# Minibinder variants against carboxy-S-adenosyl-L-methionine synthase

The target is carboxy-S-adenosyl-L-methionine synthase from *Campylobacter concisus*.

Target sequence: MRDEIFKEPISKQFEFDDFVASVFDDMISRSVPFYDVSSNLNAKLLAKILPKSAKVCDLGCSTANSLLLLNNLRNDLVLSGVDNSEAMLANAKNKAKAYGASINFILADITECELAGFDAVLANYTLQFIRPPKRADLVQKIYNGLNENGVFLFSEKIIFEDKKLTKSVIEIYEDYKQAQGYSRYEIAQKREALENVLVPYTEEENRNLALNAGFKRVESTFKWGNFMSFLAFK

Starting binder sequence: SRIDELIEKLRDFAEENFPPEEAEEAIELLEEVRDMVNNGADLSDIIDVLKDILFLIFSVFPGDFDDFEEAFRIFMELLYAVANR

Backbone model:
Amino acid sequence: MRDEIFKEPISKQFEFDDFVASVFDDMISRSVPFYDVSSNLNAKLLAKILPKSAKVCDLGCSTANSLLLLNNLRNDLVLSGVDNSEAMLANAKNKAKAYGASINFILADITECELAGFDAVLANYTLQFIRPPKRADLVQKIYNGLNENGVFLFSEKIIFEDKKLTKSVIEIYEDYKQAQGYSRYEIAQKREALENVLVPYTEEENRNLALNAGFKRVESTFKWGNFMSFLAFK
Amino acid sequence: SRIDELIEKLRDFAEENFPPEEAEEAIELLEEVRDMVNNGADLSDIIDVLKDILFLIFSVFPGDFDDFEEAFRIFMELLYAVANR
Repeated sequence: MRDEIFKEPISKQFEFDDFVASVFDDMISRSVPFYDVSSNLNAKLLAKILPKSAKVCDLGCSTANSLLLLNNLRNDLVLSGVDNSEAMLANAKNKAKAYGASINFILADITECELAGFDAVLANYTLQFIRPPKRADLVQKIYNGLNENGVFLFSEKIIFEDKKLTKSVIEIYEDYKQAQGYSRYEIAQKREALENVLVPYTEEENRNLALNAGFKRVESTFKWGNFMSFLAFK
Repeated sequence: SRIDELIEKLRDFAEENFPPEEAEEAIELLEEVRDMVNNGADLSDIIDVLKDILFLIFSVFPGDFDDFEEAFRIFMELLYAVANR
């Protein structure tokens, strides 16, 4: 009986860590249209094009979803994840351990971390929170650090130059979120505050961000409304 | 303390971003965490309150991942700080 007391507290903490990770993953899967489809497609594309034992870095890795998808498809890949939150990385490490995945987690600011020697760099819904001058600097750093024939995969919320179209697409997105079972409301003032901090680019601006850094071409791998994934080739 | 700083950070976030009733509930739950930490409660005892905070964050931002992620990251820092105190 006495030994069970120590086991129970430890077990409850691990169960709560798993629960917390599942809540995060559930929220993103409900908030990003067709997230499971796009994230799986992007992982399969990378798995098909990357060389043997390719080095992959996920910038802003959060709970390591993208890296775990890749590990499941290709266990020869050398995977790294960068996040500036110790707590997020602790959770990601536990999740990776449960999957039997070997991932190198790095606590760093993505604008300041070492990026040399990777065959792929991922940035999913990360760049949009970086101010435009620093965003261009980061993409340039990614380009310079990638190995020859390396790729940069990134996903962003986008806007359109046509303001009426942008408004219509946002309304469709709001309807999509409600259809996913969101019975609670969004705060209108909060959306305005995020628009002042979030600096979304158009599709063309995102393509040019990569092209101006030196990437030879940029392909769209996924698009739904105001959500897009891009694959840029060094 | 780091825990006090994180509790204040999440309280400030809730006051600014949650509807008034949910902000008040978040504050009450965060103060309960502070009291339990000050009384030397084990993480296993605090987990139920932390779970209630997480559910509240989820219920306030069910369709806005960006706001959810900001609150969630502060919550994760608090959980980590409590677990390692």

All structures and binding outcomes here come from prediction, not measurement.

## The start of binder helix 4 and the contact at target Lys12

Mutant 1 changes glutamate 70 to glutamine in the starting binder, the first reference. Glu70, in helix 4, has no consistent target partner. The predicted outcome is a slight gain in binding, and this mutant becomes the reference. Gln70 only grazes target Val197, while binder Gly63 moves its backbone hydrogen bond from target Lys177 to Ser31 and binder Glu77 bonds to target Ser85. The benefit may be indirect.

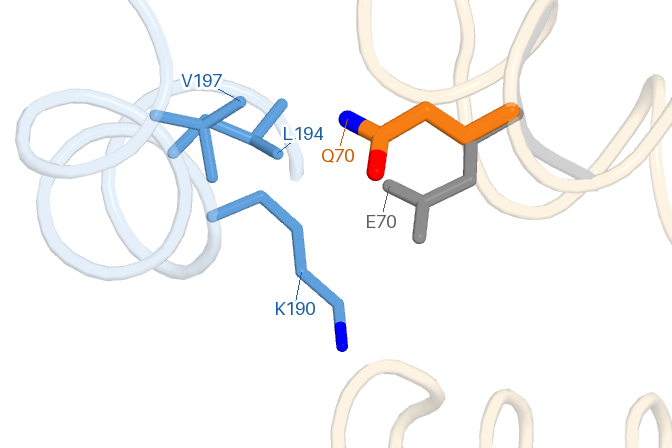
Glutamate 70 to glutamine, with the old side chain gray, the new one orange, and target Lys190, Leu194 and Val197 blue. Throughout, dashed lines are the polar contacts of just the one model drawn; the text counts only contacts that most of the models share.

Mutant 2 changes phenylalanine 65 to tyrosine. Phe65 rests against target Phe24, Met27 and Ile28. The mutation is expected to leave the binder holding less tightly, so it is dropped. Tyr65 keeps target Ile28 but loses the other two, suggesting that a hydroxyl suits this hydrophobic patch poorly.

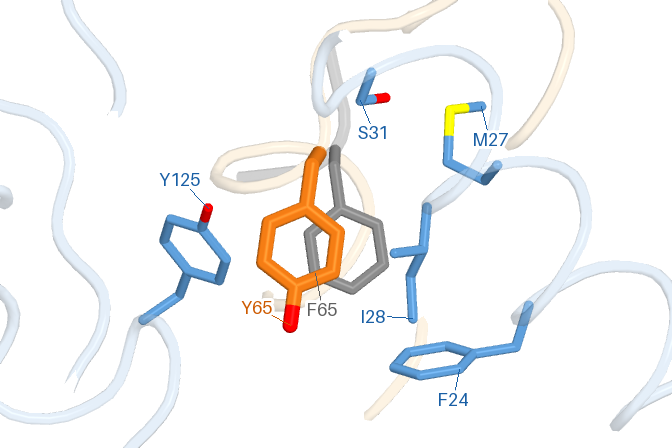
Phenylalanine 65 to tyrosine, with target Phe24, Met27, Ile28 and Ser31.

Mutant 3 changes aspartate 48 to tyrosine in helix 3, where Asp48 forms a salt bridge with target Lys12. The modelled hold is neither tighter nor looser, and the reference stays. Tyr48 finds no lasting partner, so the bridge appears dispensable.

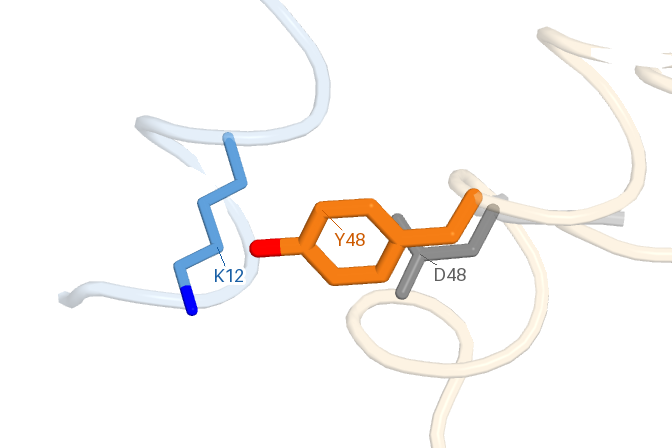
Aspartate 48 to tyrosine, with target Lys12.

Mutant 4 changes phenylalanine 65 to tryptophan, again at target Phe24, Met27 and Ile28. Predicted binding goes down, and Phe65 is retained. Trp65 reaches all three, but binder Leu43 and Leu50 lose target Gln13 and Phe16, respectively. The larger ring may disturb how helix 3 sits.

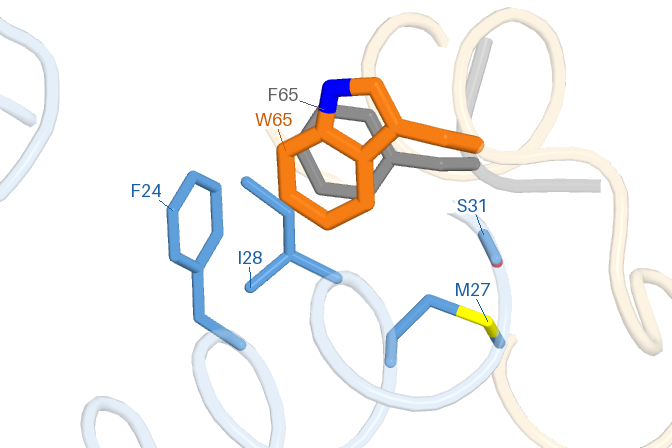
Phenylalanine 65 to tryptophan, with target Phe24, Met27, Ile28 and Ser31.

## The face formed by binder helices 3 and 4

Mutant 5 combines asparagine 17 to glutamate, phenylalanine 68 to methionine and arginine 73 to histidine. Asn17, in helix 1, brushes target Lys190, and Phe68 covers target Val23, Phe24 and Met27. Arg73 forms a salt bridge with target Asp83 and a hydrogen bond with target Ser62. Computed affinity declines steeply from the reference, which stands. No reliable pose emerges. Losing the ring or the arginine's polar bonds could be responsible, but the effects cannot be separated.

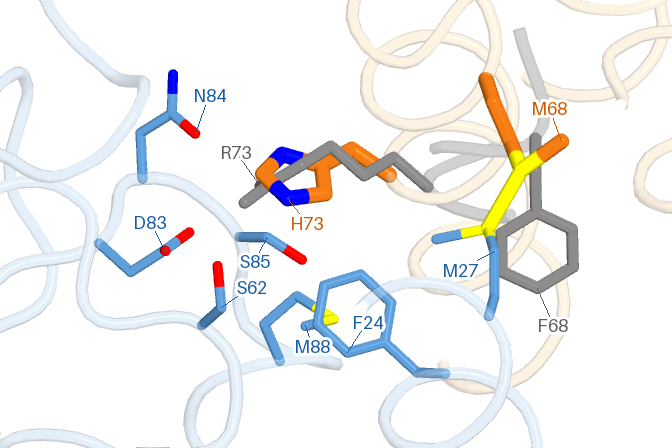
Arginine 73 to histidine and phenylalanine 68 to methionine, with target Phe24, Met27, Ser62, Asp83 and Met88.

Mutant 6 pairs valine 60 to glutamine with glutamine 70 to isoleucine. The old residues lightly touch target Lys190 and Val197, respectively. The model estimates that the pair diminishes binding, and neither is kept. Gln60 hydrogen-bonds to target Arg184, and Ile70 meets target Phe129 and Glu195. However, the binder shifts and helix 3 loses contacts with target Gln13, Phe16 and Val23, which may outweigh those additions.

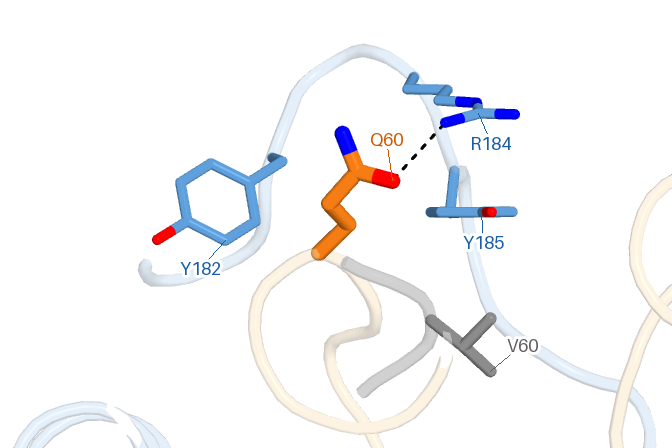
Valine 60 to glutamine, with the old binder overlaid on the new pose beside target Tyr182, Arg184 and Tyr185.

Mutant 7 combines phenylalanine 61 to alanine, phenylalanine 72 to tyrosine and tyrosine 80 to isoleucine. Phe61 skims target Met27, Phe72 sits among target Val20, Phe24 and Met88, and Tyr80 lies over target Ala87 and Ala90. The predicted outcome is a large loss of binding, and the set is discarded. The binder cannot be placed with confidence. A hydroxyl in the nonpolar surroundings of position 72 is one possible cause.

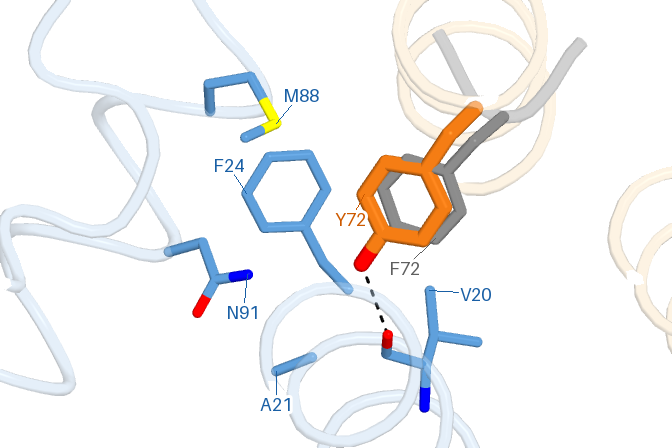
Phenylalanine 72 to tyrosine, with target Val20, Phe24 and Met88.

Mutant 8 changes isoleucine 47 to phenylalanine and glutamate 77 to lysine. Ile47 leans on target Lys12 and Phe16, while Glu77 hydrogen-bonds to target Ser85. The pair is expected to leave the binder attached far less tightly, so the reference stays. Without a dependable pose, crowding at 47 and charge reversal at 77 both remain plausible causes.

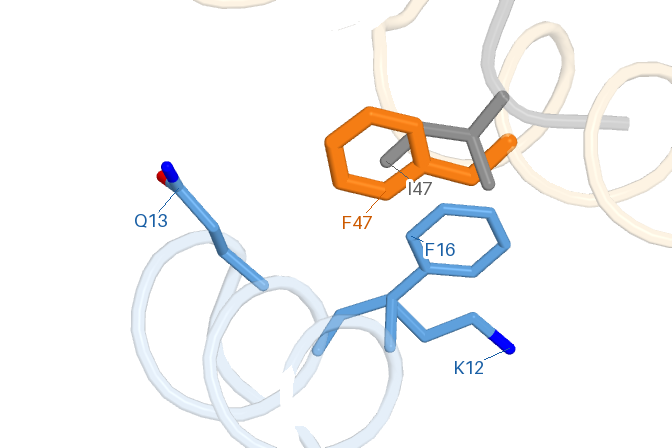
Isoleucine 47 to phenylalanine, with target Lys12, Gln13 and Phe16.

Mutant 9 changes only glutamate 77 to isoleucine, replacing the partner of target Ser85. The modelled hold is far looser, and Glu77 is retained. The pose is again uncertain. The hydrogen bond alone does not explain this, since mutant 3 loses it at no evident cost. The negative charge may matter.

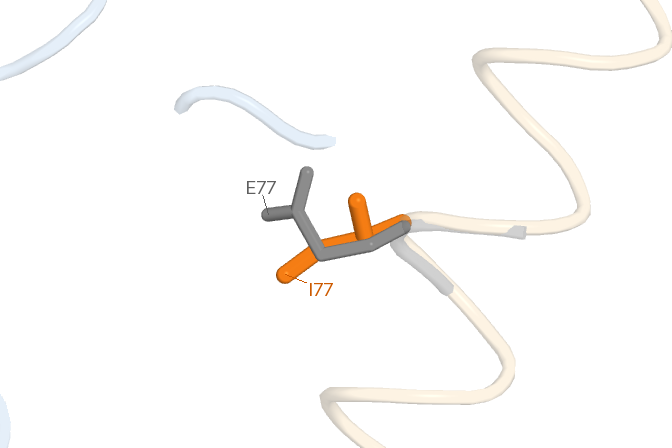
Glutamate 77 to isoleucine, with the old binder overlaid on the new pose and no target residue near enough to draw.

## The binder's loops and adjoining helices

Mutant 10 pairs proline 62 to leucine with phenylalanine 68 to isoleucine. Pro62, in the loop before helix 4, touches target Tyr182, and Phe68 spans target Val23, Phe24 and Met27. Predicted binding goes down, and the pair is dropped. Leu62 adds a backbone hydrogen bond to target Tyr182, but Ile68 reaches only target Met27, and binder Leu54 loses target Phe19 and Val20. Thinner central packing is a likely cause, though neither mutation is tested alone.

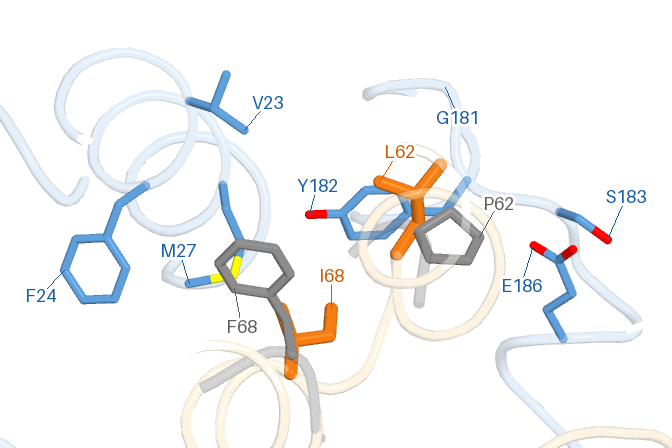
Proline 62 to leucine and phenylalanine 68 to isoleucine, with target Val23, Phe24, Met27 and Tyr182.

Mutant 11 changes phenylalanine 18 to methionine, at a loop position with no regular target contact. Computed affinity shows no real departure from the reference, which stays. The pose shifts, but Met18 also finds no partner, which may be why the swap is tolerated.

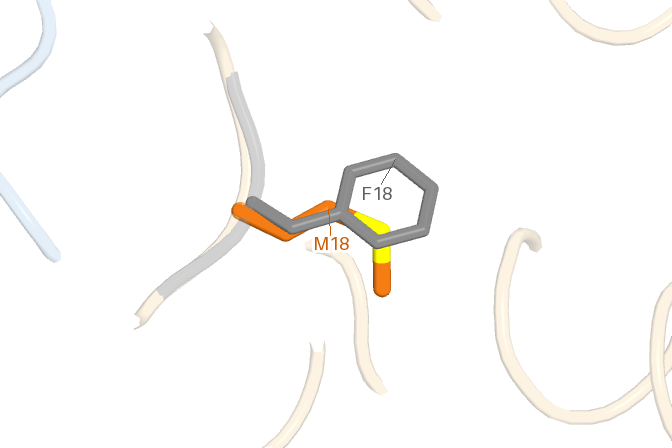
Phenylalanine 18 to methionine, with the old binder overlaid on the new pose and no target residue near enough to draw.

Mutant 12 combines isoleucine 47 to tyrosine, methionine 76 to glutamine and tyrosine 80 to glutamate. Ile47 contacts target Lys12 and Phe16, Met76 fits among target Val20, Ala87, Met88 and Asn91, and Tyr80 covers target Ala87 and Ala90. The model estimates greatly diminished binding, and none is kept. No trustworthy pose results. All three add polarity at largely nonpolar contacts, a plausible shared cost.

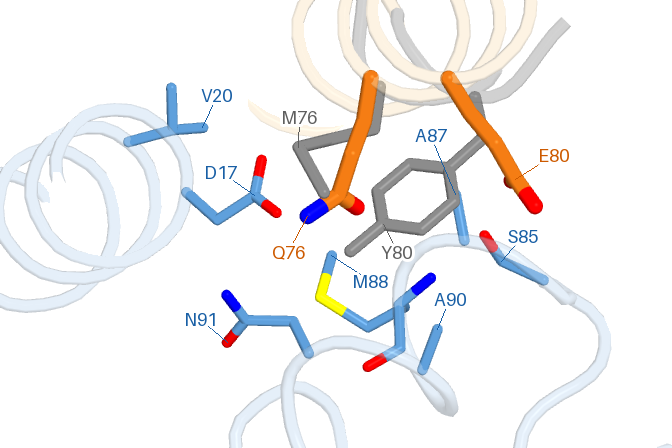
Methionine 76 to glutamine and tyrosine 80 to glutamate, with target Val20, Ala87, Met88, Ala90 and Asn91.

Mutant 13 pairs asparagine 17 to tyrosine with proline 62 to isoleucine. Asn17 just reaches target Lys190, and Pro62 rests on target Tyr182. The predicted outcome is a large gain in binding, making this the reference. Tyr17 meets target Leu194, while Ile62 keeps target Tyr182 and adds Met27. Both extend hydrophobic contact, which probably helps, but this mutant alone cannot divide the credit.

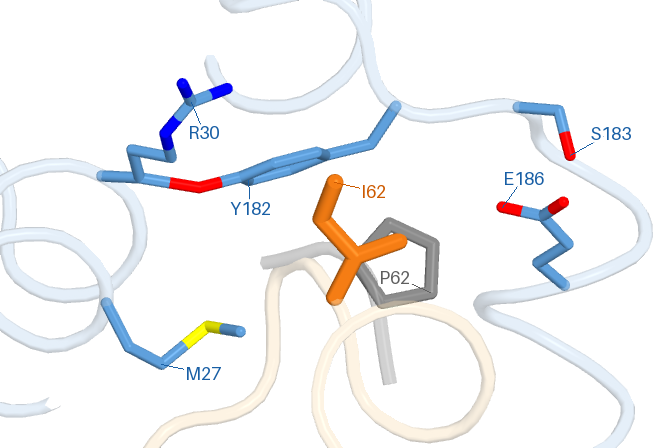
Proline 62 to isoleucine, with target Met27, Arg30 and Tyr182.

## The hydrophobic center and its rim

Mutant 14 combines phenylalanine 58 to alanine, aspartate 67 to serine and leucine 79 to serine. Phe58 contacts target Val23, Met27 and Arg30, Asp67 forms a salt bridge with target Lys190 and touches Leu194, and Leu79 meets target Phe16. The set is expected to leave the binder holding more tightly, and it becomes the reference. Ala58 still touches target Met27, Ser79 keeps target Phe16, and Ser67 grazes target Leu194. Binder Asp48 and Tyr80 gain bonds to target Lys12 and Glu86, respectively. Smaller side chains may let the helices settle, though no mutation is isolated.

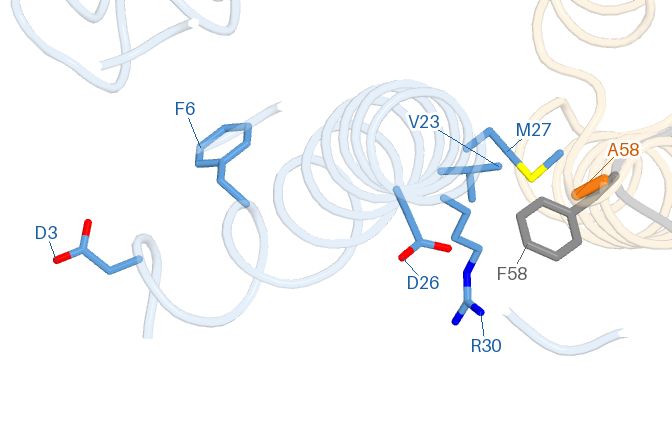
Phenylalanine 58 to alanine, with target Val23, Met27 and Arg30.

Mutant 15 returns tyrosine 17 to asparagine. Tyr17 lies against target Ala193 and Leu194. The modelled hold is essentially unchanged, and the reference keeps Tyr17. Asn17 touches target Leu194 and makes a backbone hydrogen bond with target Lys190. The ring seems dispensable here, pointing to Ile62 as the likelier source of mutant 13's gain.

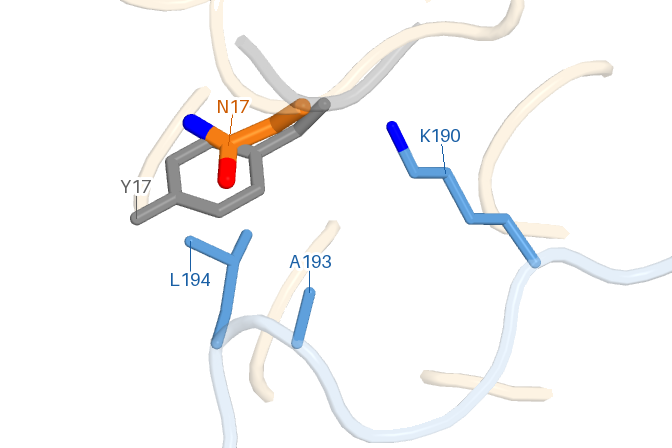
Tyrosine 17 to asparagine, with target Lys190, Ala193 and Leu194.

Mutant 16 combines leucine 54 to valine, phenylalanine 68 to leucine and arginine 73 to serine. Leu54 contacts target Phe19, Val20 and Val23, Phe68 covers target Val23, Phe24 and Met27, and Arg73 bonds to target Ser62 and Asp83. Predicted binding falls sharply, and the set is dropped. The pose is unresolved. The shorter side chains may underfill the center and leave the polar partners out of reach.

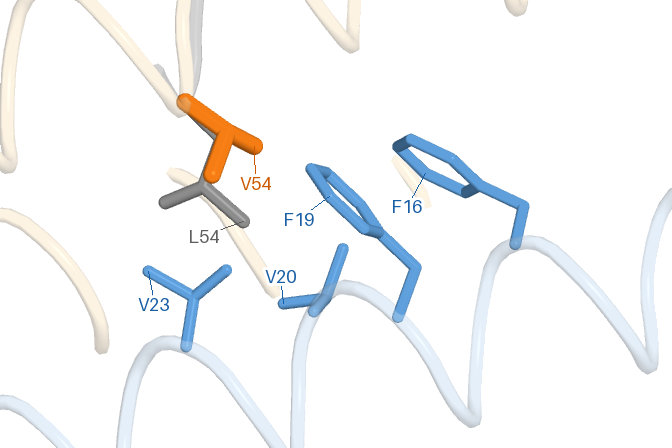
Leucine 54 to valine, with target Phe16, Phe19, Val20 and Val23.

Mutant 17 combines valine 60 to glutamine, glutamine 70 to methionine and tyrosine 80 to tryptophan. Val60 has no stable partner, Gln70 touches target Leu194, and Tyr80 hydrogen-bonds to target Glu86. Computed affinity declines from the reference, which stands. Gln60 stays unengaged, Met70 adds target Val197, and Trp80 keeps its packing without the hydrogen bond. That loss may contribute, as may binder Ile62 leaving target Met27 and Arg30.

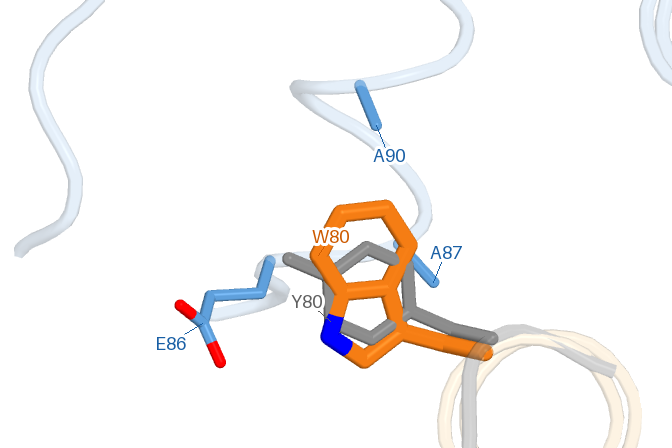
Tyrosine 80 to tryptophan, with target Glu86, Ala87 and Ala90.

Mutant 18 pairs serine 67 to arginine with glutamine 70 to phenylalanine. Both old residues touch target Leu194, Ser67 only faintly. The model estimates no real change in binding, and neither is kept. Arg67 hydrogen-bonds to target Gln189, while Phe70 makes no persistent contact, so gains and losses may cancel.

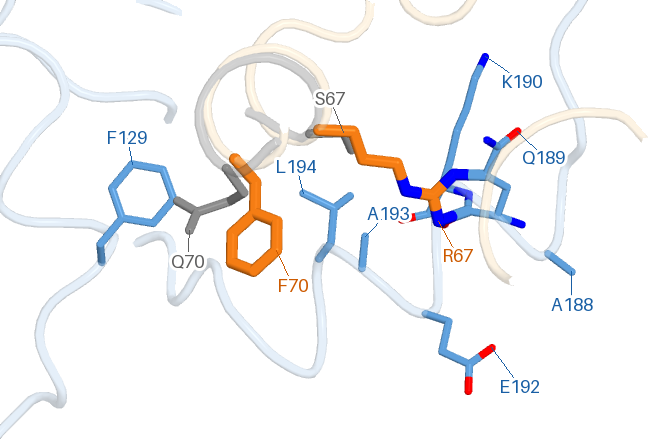
Serine 67 to arginine and glutamine 70 to phenylalanine, with target Gln189, Ala193 and Leu194.

## The whole interface

Mutant 14 ranks best overall and is predicted to bind far better than the starting binder. It differs by Tyr17, Ala58, Ile62, Ser67, Gln70 and Ser79.

Final binder sequence: SRIDELIEKLRDFAEEYFPPEEAEEAIELLEEVRDMVNNGADLSDIIDVLKDILFLIASVFIGDFDSFEQAFRIFMELSYAVANR

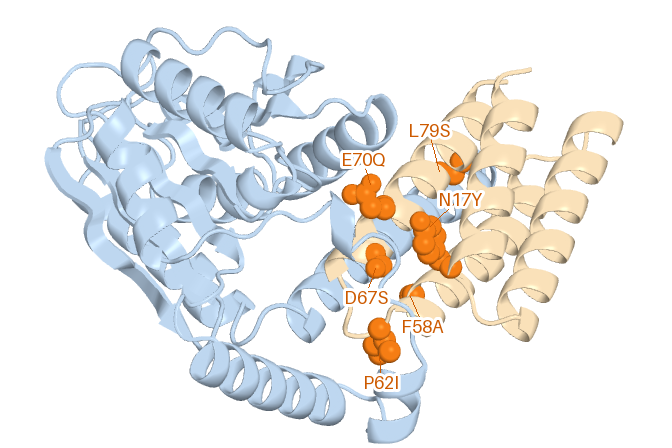
The final complex, with the target pale blue, the binder pale orange and the side chains that differ from the start as orange spheres.

The predictions favor a closely fitted hydrophobic face along the target stretch from Phe16 to Ile28, supplied by binder Ile47, Leu50, Leu54, Phe65, Phe68, Phe72, Phe75 and Met76. The evidence is clearest at binder position 65, where phenylalanine outranks tyrosine and tryptophan. Support for the others comes from combined mutations or contacts alone.

Around that face, the favored binder has Ile62 between target Met27 and Tyr182, Arg73 paired with target Asp83 and Ser62, and Tyr80 reaching target Glu86. It also keeps Glu77, although the contacts do not show why. Binder positions 17, 18 and 48 tolerate the swaps tried singly, and small residues are favored together at 58, 67 and 79. The predictions argue against adding polarity or bulk to the hydrophobic face, replacing its phenylalanines, or trading central packing for new contacts at the rim.